# An antibody Fv on a Bacillus GAF domain-containing protein

The starting design was an antibody Fv set against a GAF domain-containing protein from Bacillus. All structures and binding outcomes here were predicted by computation, and none was measured.

Target: MLVYIQKNPTTTEGVLNRIQKILDGLAADIKTDIGEKHRCGFWAADEESLRLICGSSGFPQEYTSSRELPINDSIAGRCFRKSQIINVADETTDGDWSESDSSNTYKSLICIPIKDWGVVTIDAKREMNDNTLQIAQLYCSIISGFLGELYEFMQAEDSRAIFEQSLISEDEVAVNVES

Starting Fv: VH: QVQLVQSGAEVKKPGSSVKVSCKASGGSHFDFDPSWVRQAPGQGLEWMGWIDATKGEANYAQKFQGRVIITADESSNTAYMELNSLKSEDTAVYYCAKLEYIVNGKFSTGPHIILVIWGQGTMVTVSS VL: DIVLTQTPLSLPVSLGDQASISCRSSQSHVNSDGNQSLHWYLQKPGQSPKLLIYKVSKRSSGVPDRFSGSGSGTDFTLKISRVEAEDLGVYFCSQFDINTLFTFGAGTKLELK

Predicted starting complex, target first:
Amino acid sequence: MLVYIQKNPTTTEGVLNRIQKILDGLAADIKTDIGEKHRCGFWAADEESLRLICGSSGFPQEYTSSRELPINDSIAGRCFRKSQIINVADETTDGDWSESDSSNTYKSLICIPIKDWGVVTIDAKREMNDNTLQIAQLYCSIISGFLGELYEFMQAEDSRAIFEQSLISEDEVAVNVES
Amino acid sequence: QVQLVQSGAEVKKPGSSVKVSCKASGGSHFDFDPSWVRQAPGQGLEWMGWIDATKGEANYAQKFQGRVIITADESSNTAYMELNSLKSEDTAVYYCAKLEYIVNGKFSTGPHIILVIWGQGTMVTVSS
Amino acid sequence: DIVLTQTPLSLPVSLGDQASISCRSSQSHVNSDGNQSLHWYLQKPGQSPKLLIYKVSKRSSGVPDRFSGSGSGTDFTLKISRVEAEDLGVYFCSQFDINTLFTFGAGTKLELK
Repeated sequence: MLVYIQKNPTTTEGVLNRIQKILDGLAADIKTDIGEKHRCGFWAADEESLRLICGSSGFPQEYTSSRELPINDSIAGRCFRKSQIINVADETTDGDWSESDSSNTYKSLICIPIKDWGVVTIDAKREMNDNTLQIAQLYCSIISGFLGELYEFMQAEDSRAIFEQSLISEDEVAVNVES
Repeated sequence: QVQLVQSGAEVKKPGSSVKVSCKASGGSHFDFDPSWVRQAPGQGLEWMGWIDATKGEANYAQKFQGRVIITADESSNTAYMELNSLKSEDTAVYYCAKLEYIVNGKFSTGPHIILVIWGQGTMVTVSS
Repeated sequence: DIVLTQTPLSLPVSLGDQASISCRSSQSHVNSDGNQSLHWYLQKPGQSPKLLIYKVSKRSSGVPDRFSGSGSGTDFTLKISRVEAEDLGVYFCSQFDINTLFTFGAGTKLELK
């Protein structure tokens, strides 16, 4: 997740729990519109991949430790690259679609960008209407606001720590360069 | 898996225009955002511009501003580069290349852009 | 606009030689937050350019470990520890960022003596 969060495990658990509750609320609120078979996930961008951070029920338990979506070769990746909402009624017809273990369960996909950091995905069996999309956008704005404030706080802390490490590393690098 | 196939070589007269196409196929090719790069004979690579196909917004290098038009047709996964008012100095191989994004780490800013997949090139010769 | 200056423009070598190619950027992209957006491409005769090194020092898939990139601030270097025949061609440094719009260096031709 964030570097500061990883250095402070209690804070990391609190952040994950908050995002989890927001995603569970989203899944509950859209259930009347799109039925029982749906799932909502938050994915963070890291290197070439989007990694699942949290998800409502419907994600295999192991996904949060191993599942990746390629930034340059997935529908969620296009959402991230373009910073634009994607709502596809049949994801199998999209040029960024790739088959997964879940392909037979879900057909439609909404992706909503979360600042420059990741995406929220909603998988469902049927095309999702504008009401579902509006509900999803509201919950995503809450996630964005929460993470935005946390990021600004952590930037102040990380900038100081990075500067101090920089002074130490310069001494070590100078010795190695002479060898 | 993604392949970029460009239109064939062209011979043009000074003052005319050329329109080179670049079609993406295989792999991830929807929302195709190519960059255009040219190379005069015996010379280096020269970036010309790119397009955000979703928004239809193009960004051009200063040298080509006003002479180049980059467009995309999402329905056919084809991008186009049109260069107007051709001069003999415009004789070059013209490449399209797919942008790829690399993020430094979780919750970082300023993704890096690399050009990994290139078309085969299109020779444009401008002669009087 | 960013200008990338490569030296030398031509580098004659014998097979097995070490080779070193320099790229200087007109603007510093040193920051406290992360890596720098300097990349290296190799164009072999009759071929399209291919990515060799990205983010200063990271080798693209399939690139042998005899290639290494280094540098910081405005000064960057590509080194080849033992030149092989398949390494011959033109090397370009590049800065390409969606926000700053970019250029390539003029190229360095690695060729046999």

With each chain numbered sequentially, heavy-chain Asp33 and Asp52 formed salt bridges with target Lys82. The long heavy-chain CDR-H3 loop made backbone hydrogen bonds to target Asn72 and Glu47 and laid its Phe107 against target Phe42 and Trp117. Each candidate was compared with the template, the best design up to that point.

## CDR-H3 and its neighboring loops

The first candidate carried heavy-chain Ser108→Leu, at a serine that only grazed target Asp116 and Trp117. It scored far below the template. No reliable binding pose emerged, perhaps because the loop could not accommodate a bulky side chain there.

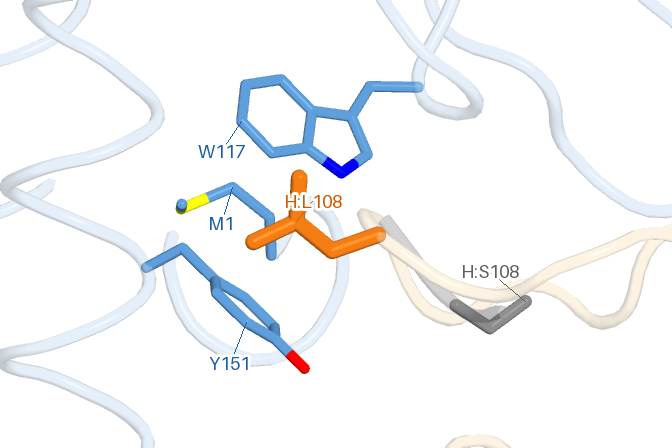
Heavy-chain Ser108→Leu with target Met1, Trp117 and Tyr151, showing the old side chain in gray, the new in orange and target residues in blue. The close-ups each come from a single predicted structure, whose polar contacts are dashed; the text goes by what most predictions agree on, which may be fewer bonds.

Next came heavy-chain Thr54→Leu + Glu100→Asp + Ser108→Leu. Thr54 had brushed target Lys82 and Gln84, and Glu100 had rested on target Asn72. This too scored far below the template, with no dependable pose. Leu108 had done as much alone, so the other two mutations could not be judged.

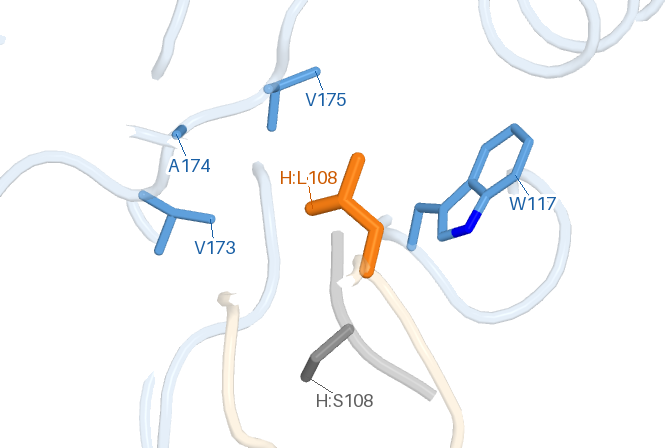
Heavy-chain Ser108→Leu with target Trp117, Val173, Ala174 and Val175.

Heavy-chain Phe30→Gln + Glu100→Lys were then combined with light-chain Ser32→Arg. Phe30 had leaned on target Asp94 and Glu100 on target Asn72, while Ser32 had no lasting contact. The candidate scored above the template and replaced it. Gln30 met target Arg78, Asp94 and Gly95, Lys100 formed a salt bridge with target Glu48, and both light-chain Arg32 and heavy-chain Thr109 reached target Tyr151. Polar and positive groups plausibly suited this acid-rich surface, though no single mutation could be credited.

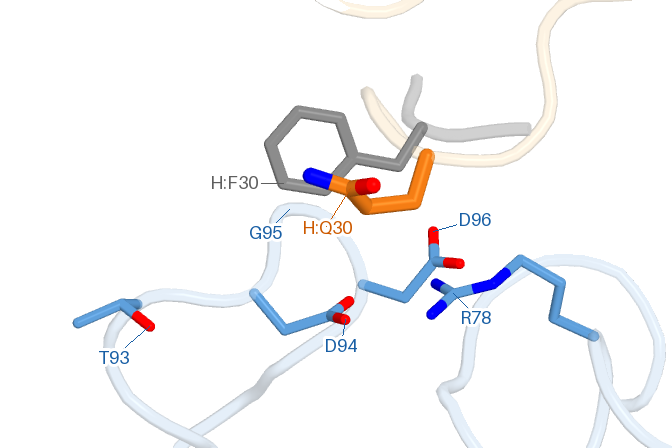
Heavy-chain Phe30→Gln with target Arg78, Thr93, Asp94, Gly95 and Asp96.

## The target's strands and Asp73 loop

Heavy-chain Lys106→Ile changed a residue that lay across target Ala44, Asp46, Arg51 and Ile53, with a salt bridge to Asp46. It scored below the template. Isoleucine touched target Leu2, Ala44 and Asp46, but probably lacked the reach and charge that suited lysine to this patch.

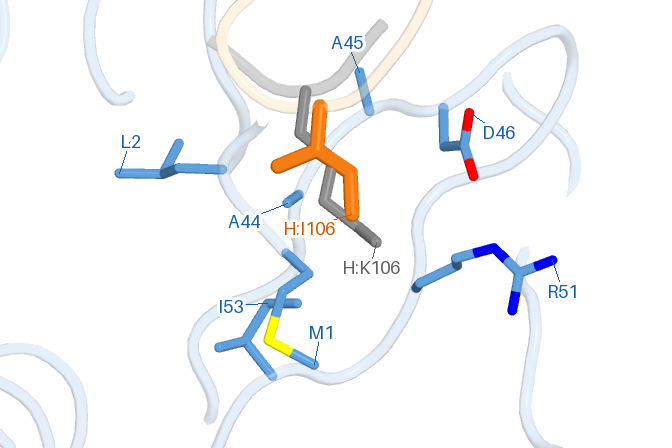
Heavy-chain Lys106→Ile with target Leu2, Ala44, Asp46, Arg51 and Ile53.

In heavy-chain Gly27→Met, the glycine had only skimmed target Asp73. The result scored below the template. Methionine found no steady partner, and heavy-chain Asp31 left target Arg78 and came near the like-charged target Asp96. Losing glycine's flexibility may have rearranged CDR-H1.

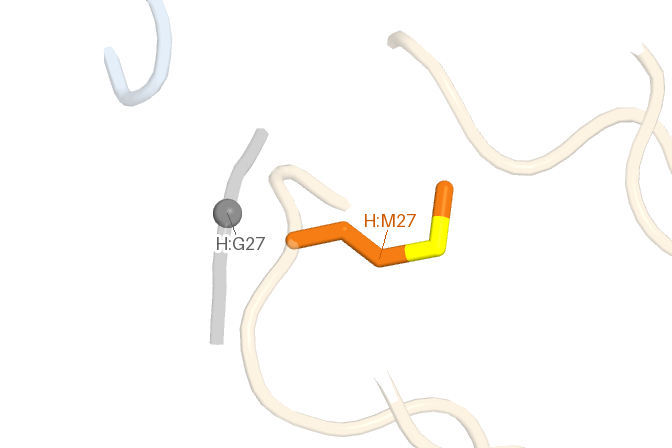
Heavy-chain Gly27→Met, with no target residue close enough to be drawn.

## Beside target Tyr151

Heavy-chain Thr109→Gly removed a side chain that sat against target Tyr151. This candidate scored above the template and was carried forward. Gly109 itself just brushed target Asp116, but heavy-chain Phe107 gained target Met1, and heavy-chain Ser28 and His29 engaged target Asp96, the latter through a backbone hydrogen bond. A smaller, more flexible residue may have let the whole interface settle.

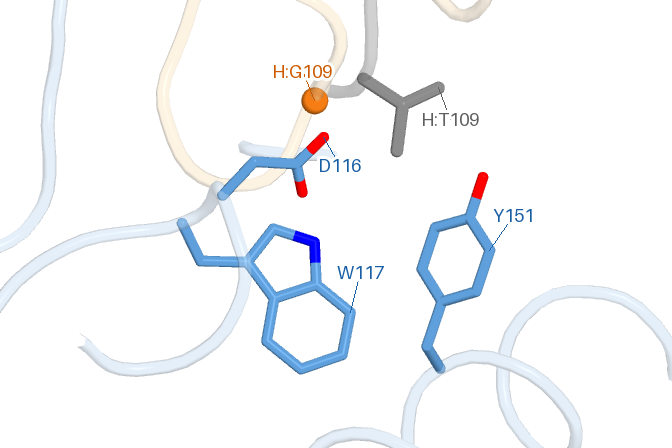
Heavy-chain Thr109→Gly with target Asp116, Trp117 and Tyr151.

## Around target Phe80 to Gln84

Heavy-chain Thr54→Asp + Tyr101→Phe + Val103→Ala came next. Thr54 had rested on target Gln84. Tyr101 lay on target Arg81 with a backbone hydrogen bond to Asn72, and Val103 touched target Ala45 and Phe80 with a backbone bond to Glu47. The trio scored below the template. Both backbone bonds survived, but the pose shifted, Asp54 made only glancing contacts, and heavy-chain Ser28 and His29 lost target Asp96. That shift may explain the drop, though its cause could not be assigned.

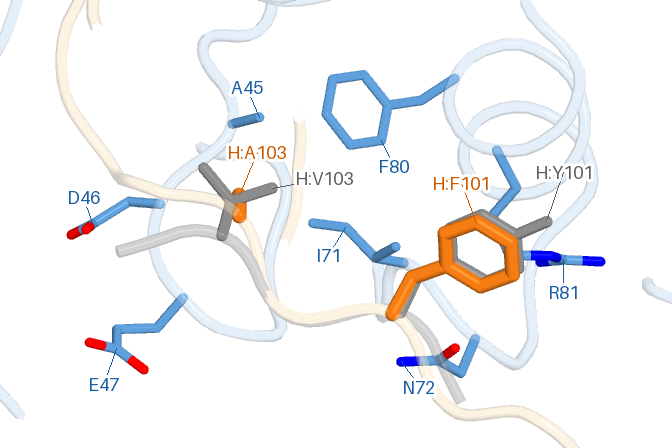
Heavy-chain Val103→Ala and Tyr101→Phe with target Ala45, Glu47, Asn72, Phe80 and Arg81.

Heavy-chain Asp52→Asn + Thr54→Asn + Gly109→Leu altered the salt bridge to target Lys82, the contact with target Gln84 and the light touch on target Asp116, respectively. It scored far below the template. Asn52 lost steady contact, Asn54 grazed target Arg81 to Ser83, and Leu109 met target Tyr151. The missing charge and the added bulk at 109 were both plausible causes.

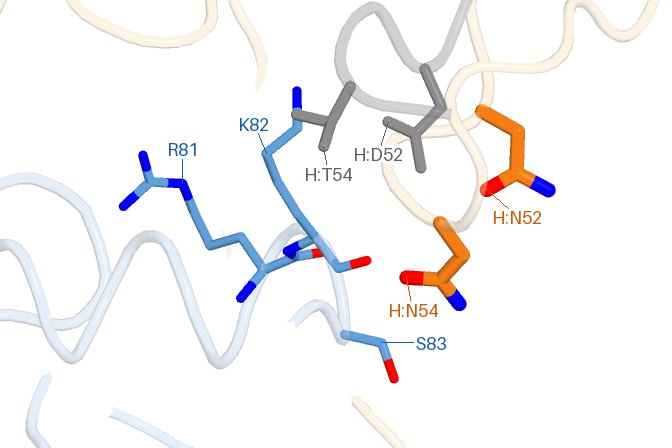
Heavy-chain Thr54→Asn and Asp52→Asn with target Arg81, Lys82 and Ser83, with the old binder laid onto the new pose.

In heavy-chain Lys55→Arg + Tyr101→Phe + Asn104→Gly, Lys55 had touched target Gln84, Tyr101 had held target Asn72 and Arg81, and Asn104 had skirted target Asp46 and Glu47. This combination scored below the template. Arg55 added hydrogen bonds to the backbone of target Lys82 and Ser83, and the other two positions kept their contacts. Heavy-chain Ser28 lost target Asp73 and His29 lost target Asp96, but the local contacts did not explain the decline.

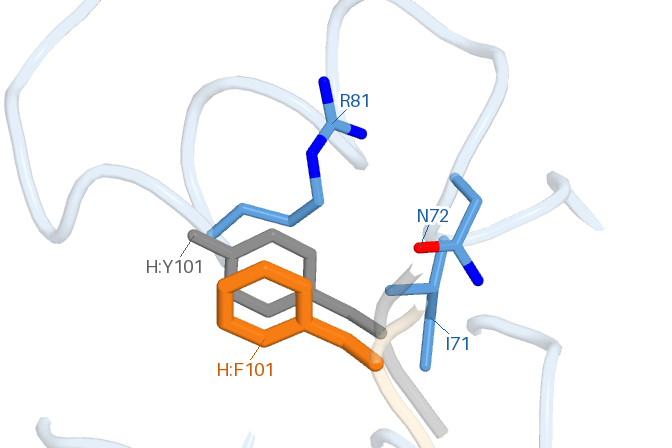
Heavy-chain Tyr101→Phe with target Ile71, Asn72 and Arg81.

## Along CDR-H3

Heavy-chain Lys106→Ile was tried on the Gly109 template, where lysine spanned target Leu2, Ala44, Asp46, Arg51 and Ile53. Here it scored far below the template. Isoleucine kept only Ala44, and heavy-chain Phe107 lost that same residue. With no salt bridge in this template to lose, lysine's length seemed to matter in its own right.

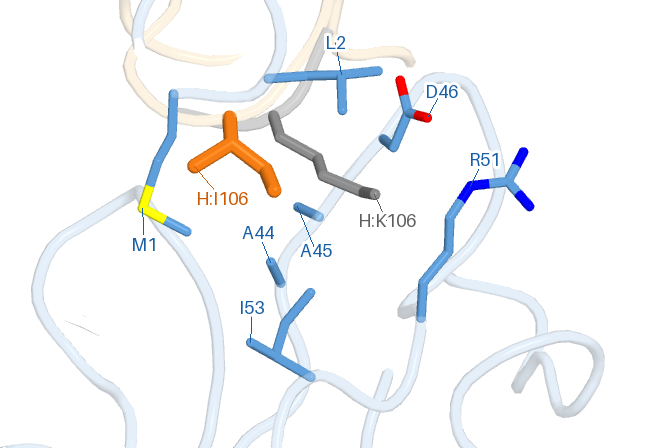
Heavy-chain Lys106→Ile with target Leu2, Ala44, Asp46, Arg51 and Ile53.

Another candidate joined heavy-chain Lys55→Arg + Tyr101→Phe + Ser108→Leu. Lys55 had touched target Gln84, Tyr101 target Asn72 and Arg81, and Ser108, faintly, target Met1. It scored far below the template and yielded no trustworthy pose. Arg55 and Phe101 had appeared together in a settled complex, making Leu108 the likely cause.

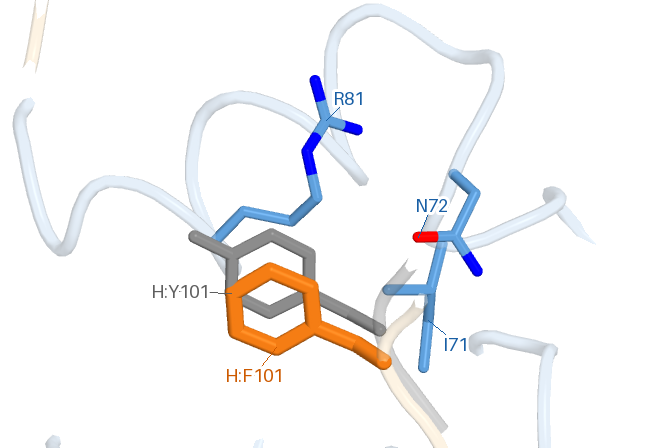
Heavy-chain Tyr101→Phe with target Ile71, Asn72 and Arg81.

Heavy-chain Val103→Ala, on its own, trimmed the side chain against target Ala45 and Phe80. It scored below the template. Alanine kept both contacts and the backbone bond to target Glu47, and also touched target Asp46, yet CDR-H1 lost contacts with target Asp73 and Asp96. Valine's bulk may have helped set the Fv's angle.

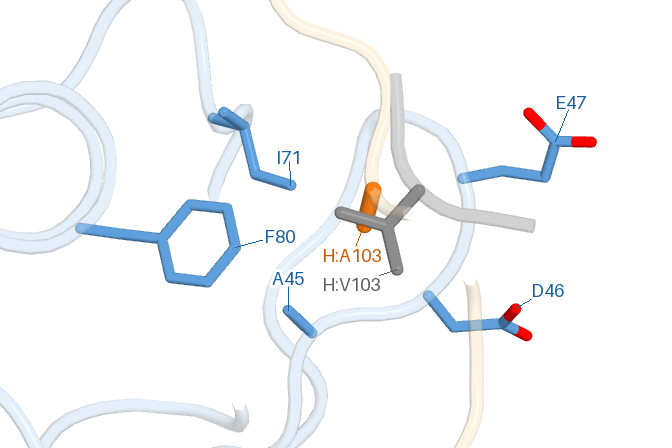
Heavy-chain Val103→Ala with target Ala45, Asp46, Glu47, Ile71 and Phe80.

Heavy-chain Ser108→Leu was also tested alone beside Gly109, with the serine just reaching target Met1. Again the candidate scored far below the template and had no reliable pose. A neighboring glycine apparently did not make room for leucine.

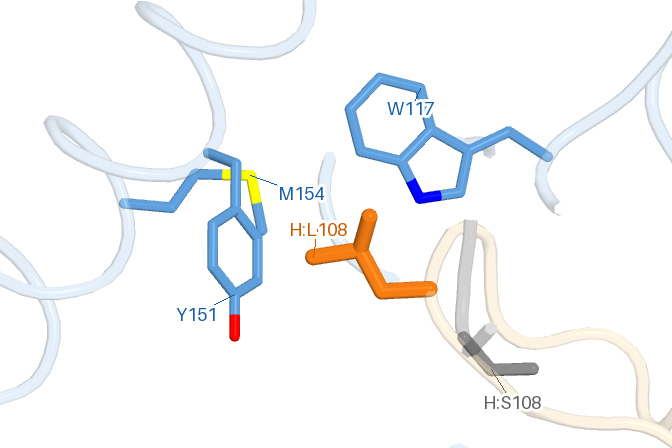
Heavy-chain Ser108→Leu with target Trp117, Tyr151 and Met154.

Heavy-chain Tyr101→Phe + Val103→Pro + Phe107→Leu changed the residues holding target Asn72 and Arg81, target Ala45, Glu47 and Phe80, and the target's hydrophobic patch around Phe42 and Trp117. It scored far below the template, without a credible pose. Proline cannot donate a backbone hydrogen bond and leucine has no aromatic ring, so either could have contributed.

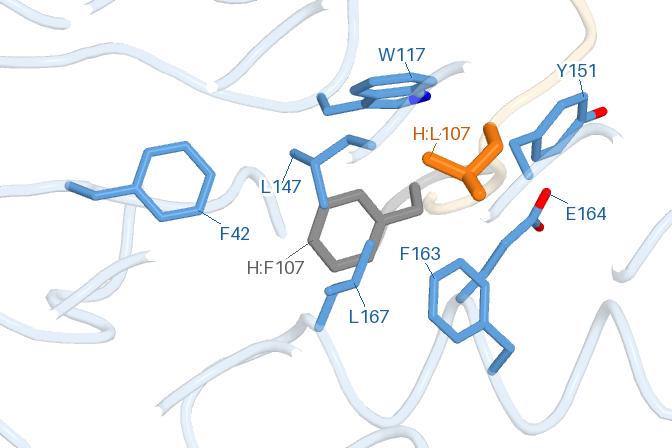
Heavy-chain Phe107→Leu with target Phe42, Trp117, Leu147 and Tyr151.

## What the target wants

The best design carried heavy-chain Phe30→Gln + Glu100→Lys + Thr109→Gly and light-chain Ser32→Arg. It scored far above the start, with moderate confidence in its predicted interface.

Final Fv: VH: QVQLVQSGAEVKKPGSSVKVSCKASGGSHQDFDPSWVRQAPGQGLEWMGWIDATKGEANYAQKFQGRVIITADESSNTAYMELNSLKSEDTAVYYCAKLKYIVNGKFSGGPHIILVIWGQGTMVTVSS VL: DIVLTQTPLSLPVSLGDQASISCRSSQSHVNRDGNQSLHWYLQKPGQSPKLLIYKVSKRSSGVPDRFSGSGSGTDFTLKISRVEAEDLGVYFCSQFDINTLFTFGAGTKLELK

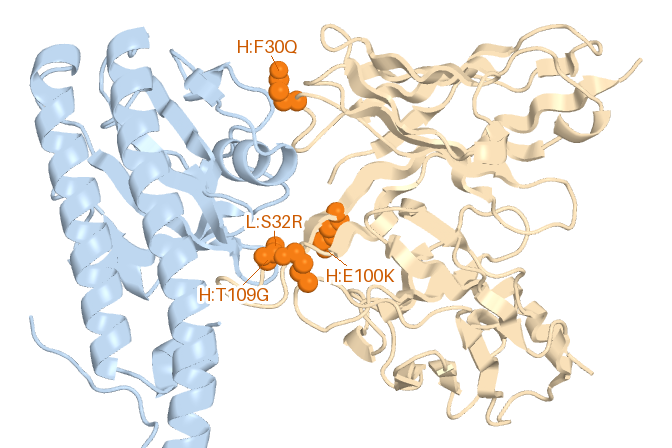
The final complex, with the target in pale blue, the binder in pale orange and side chains that differ from the start as orange spheres.

The predictions favored matching the target's charges: heavy-chain Asp33 and Asp52 at target Lys82, heavy-chain Asp31 at target Arg78, heavy-chain Lys100 at target Glu48, and light-chain Arg32 at target Asp116. Polar heavy-chain residues at 28 to 30 held target Asp96. Most of these pairings were not tested separately.

In the heavy-chain CDR-H3, the models favored valine at 103 against target Phe80 and a long lysine at 106 across the target's strands. The best design also kept its backbone bonds to target Asn72 and Glu47, and the aromatic Phe107 on target Phe42, Trp117 and Leu147.

Elsewhere in the heavy chain, the predictions favored staying small, with glycine at 27 and 109 and serine at 108. They argued against hydrophobic bulk at these lightly touching positions, above all leucine at 108.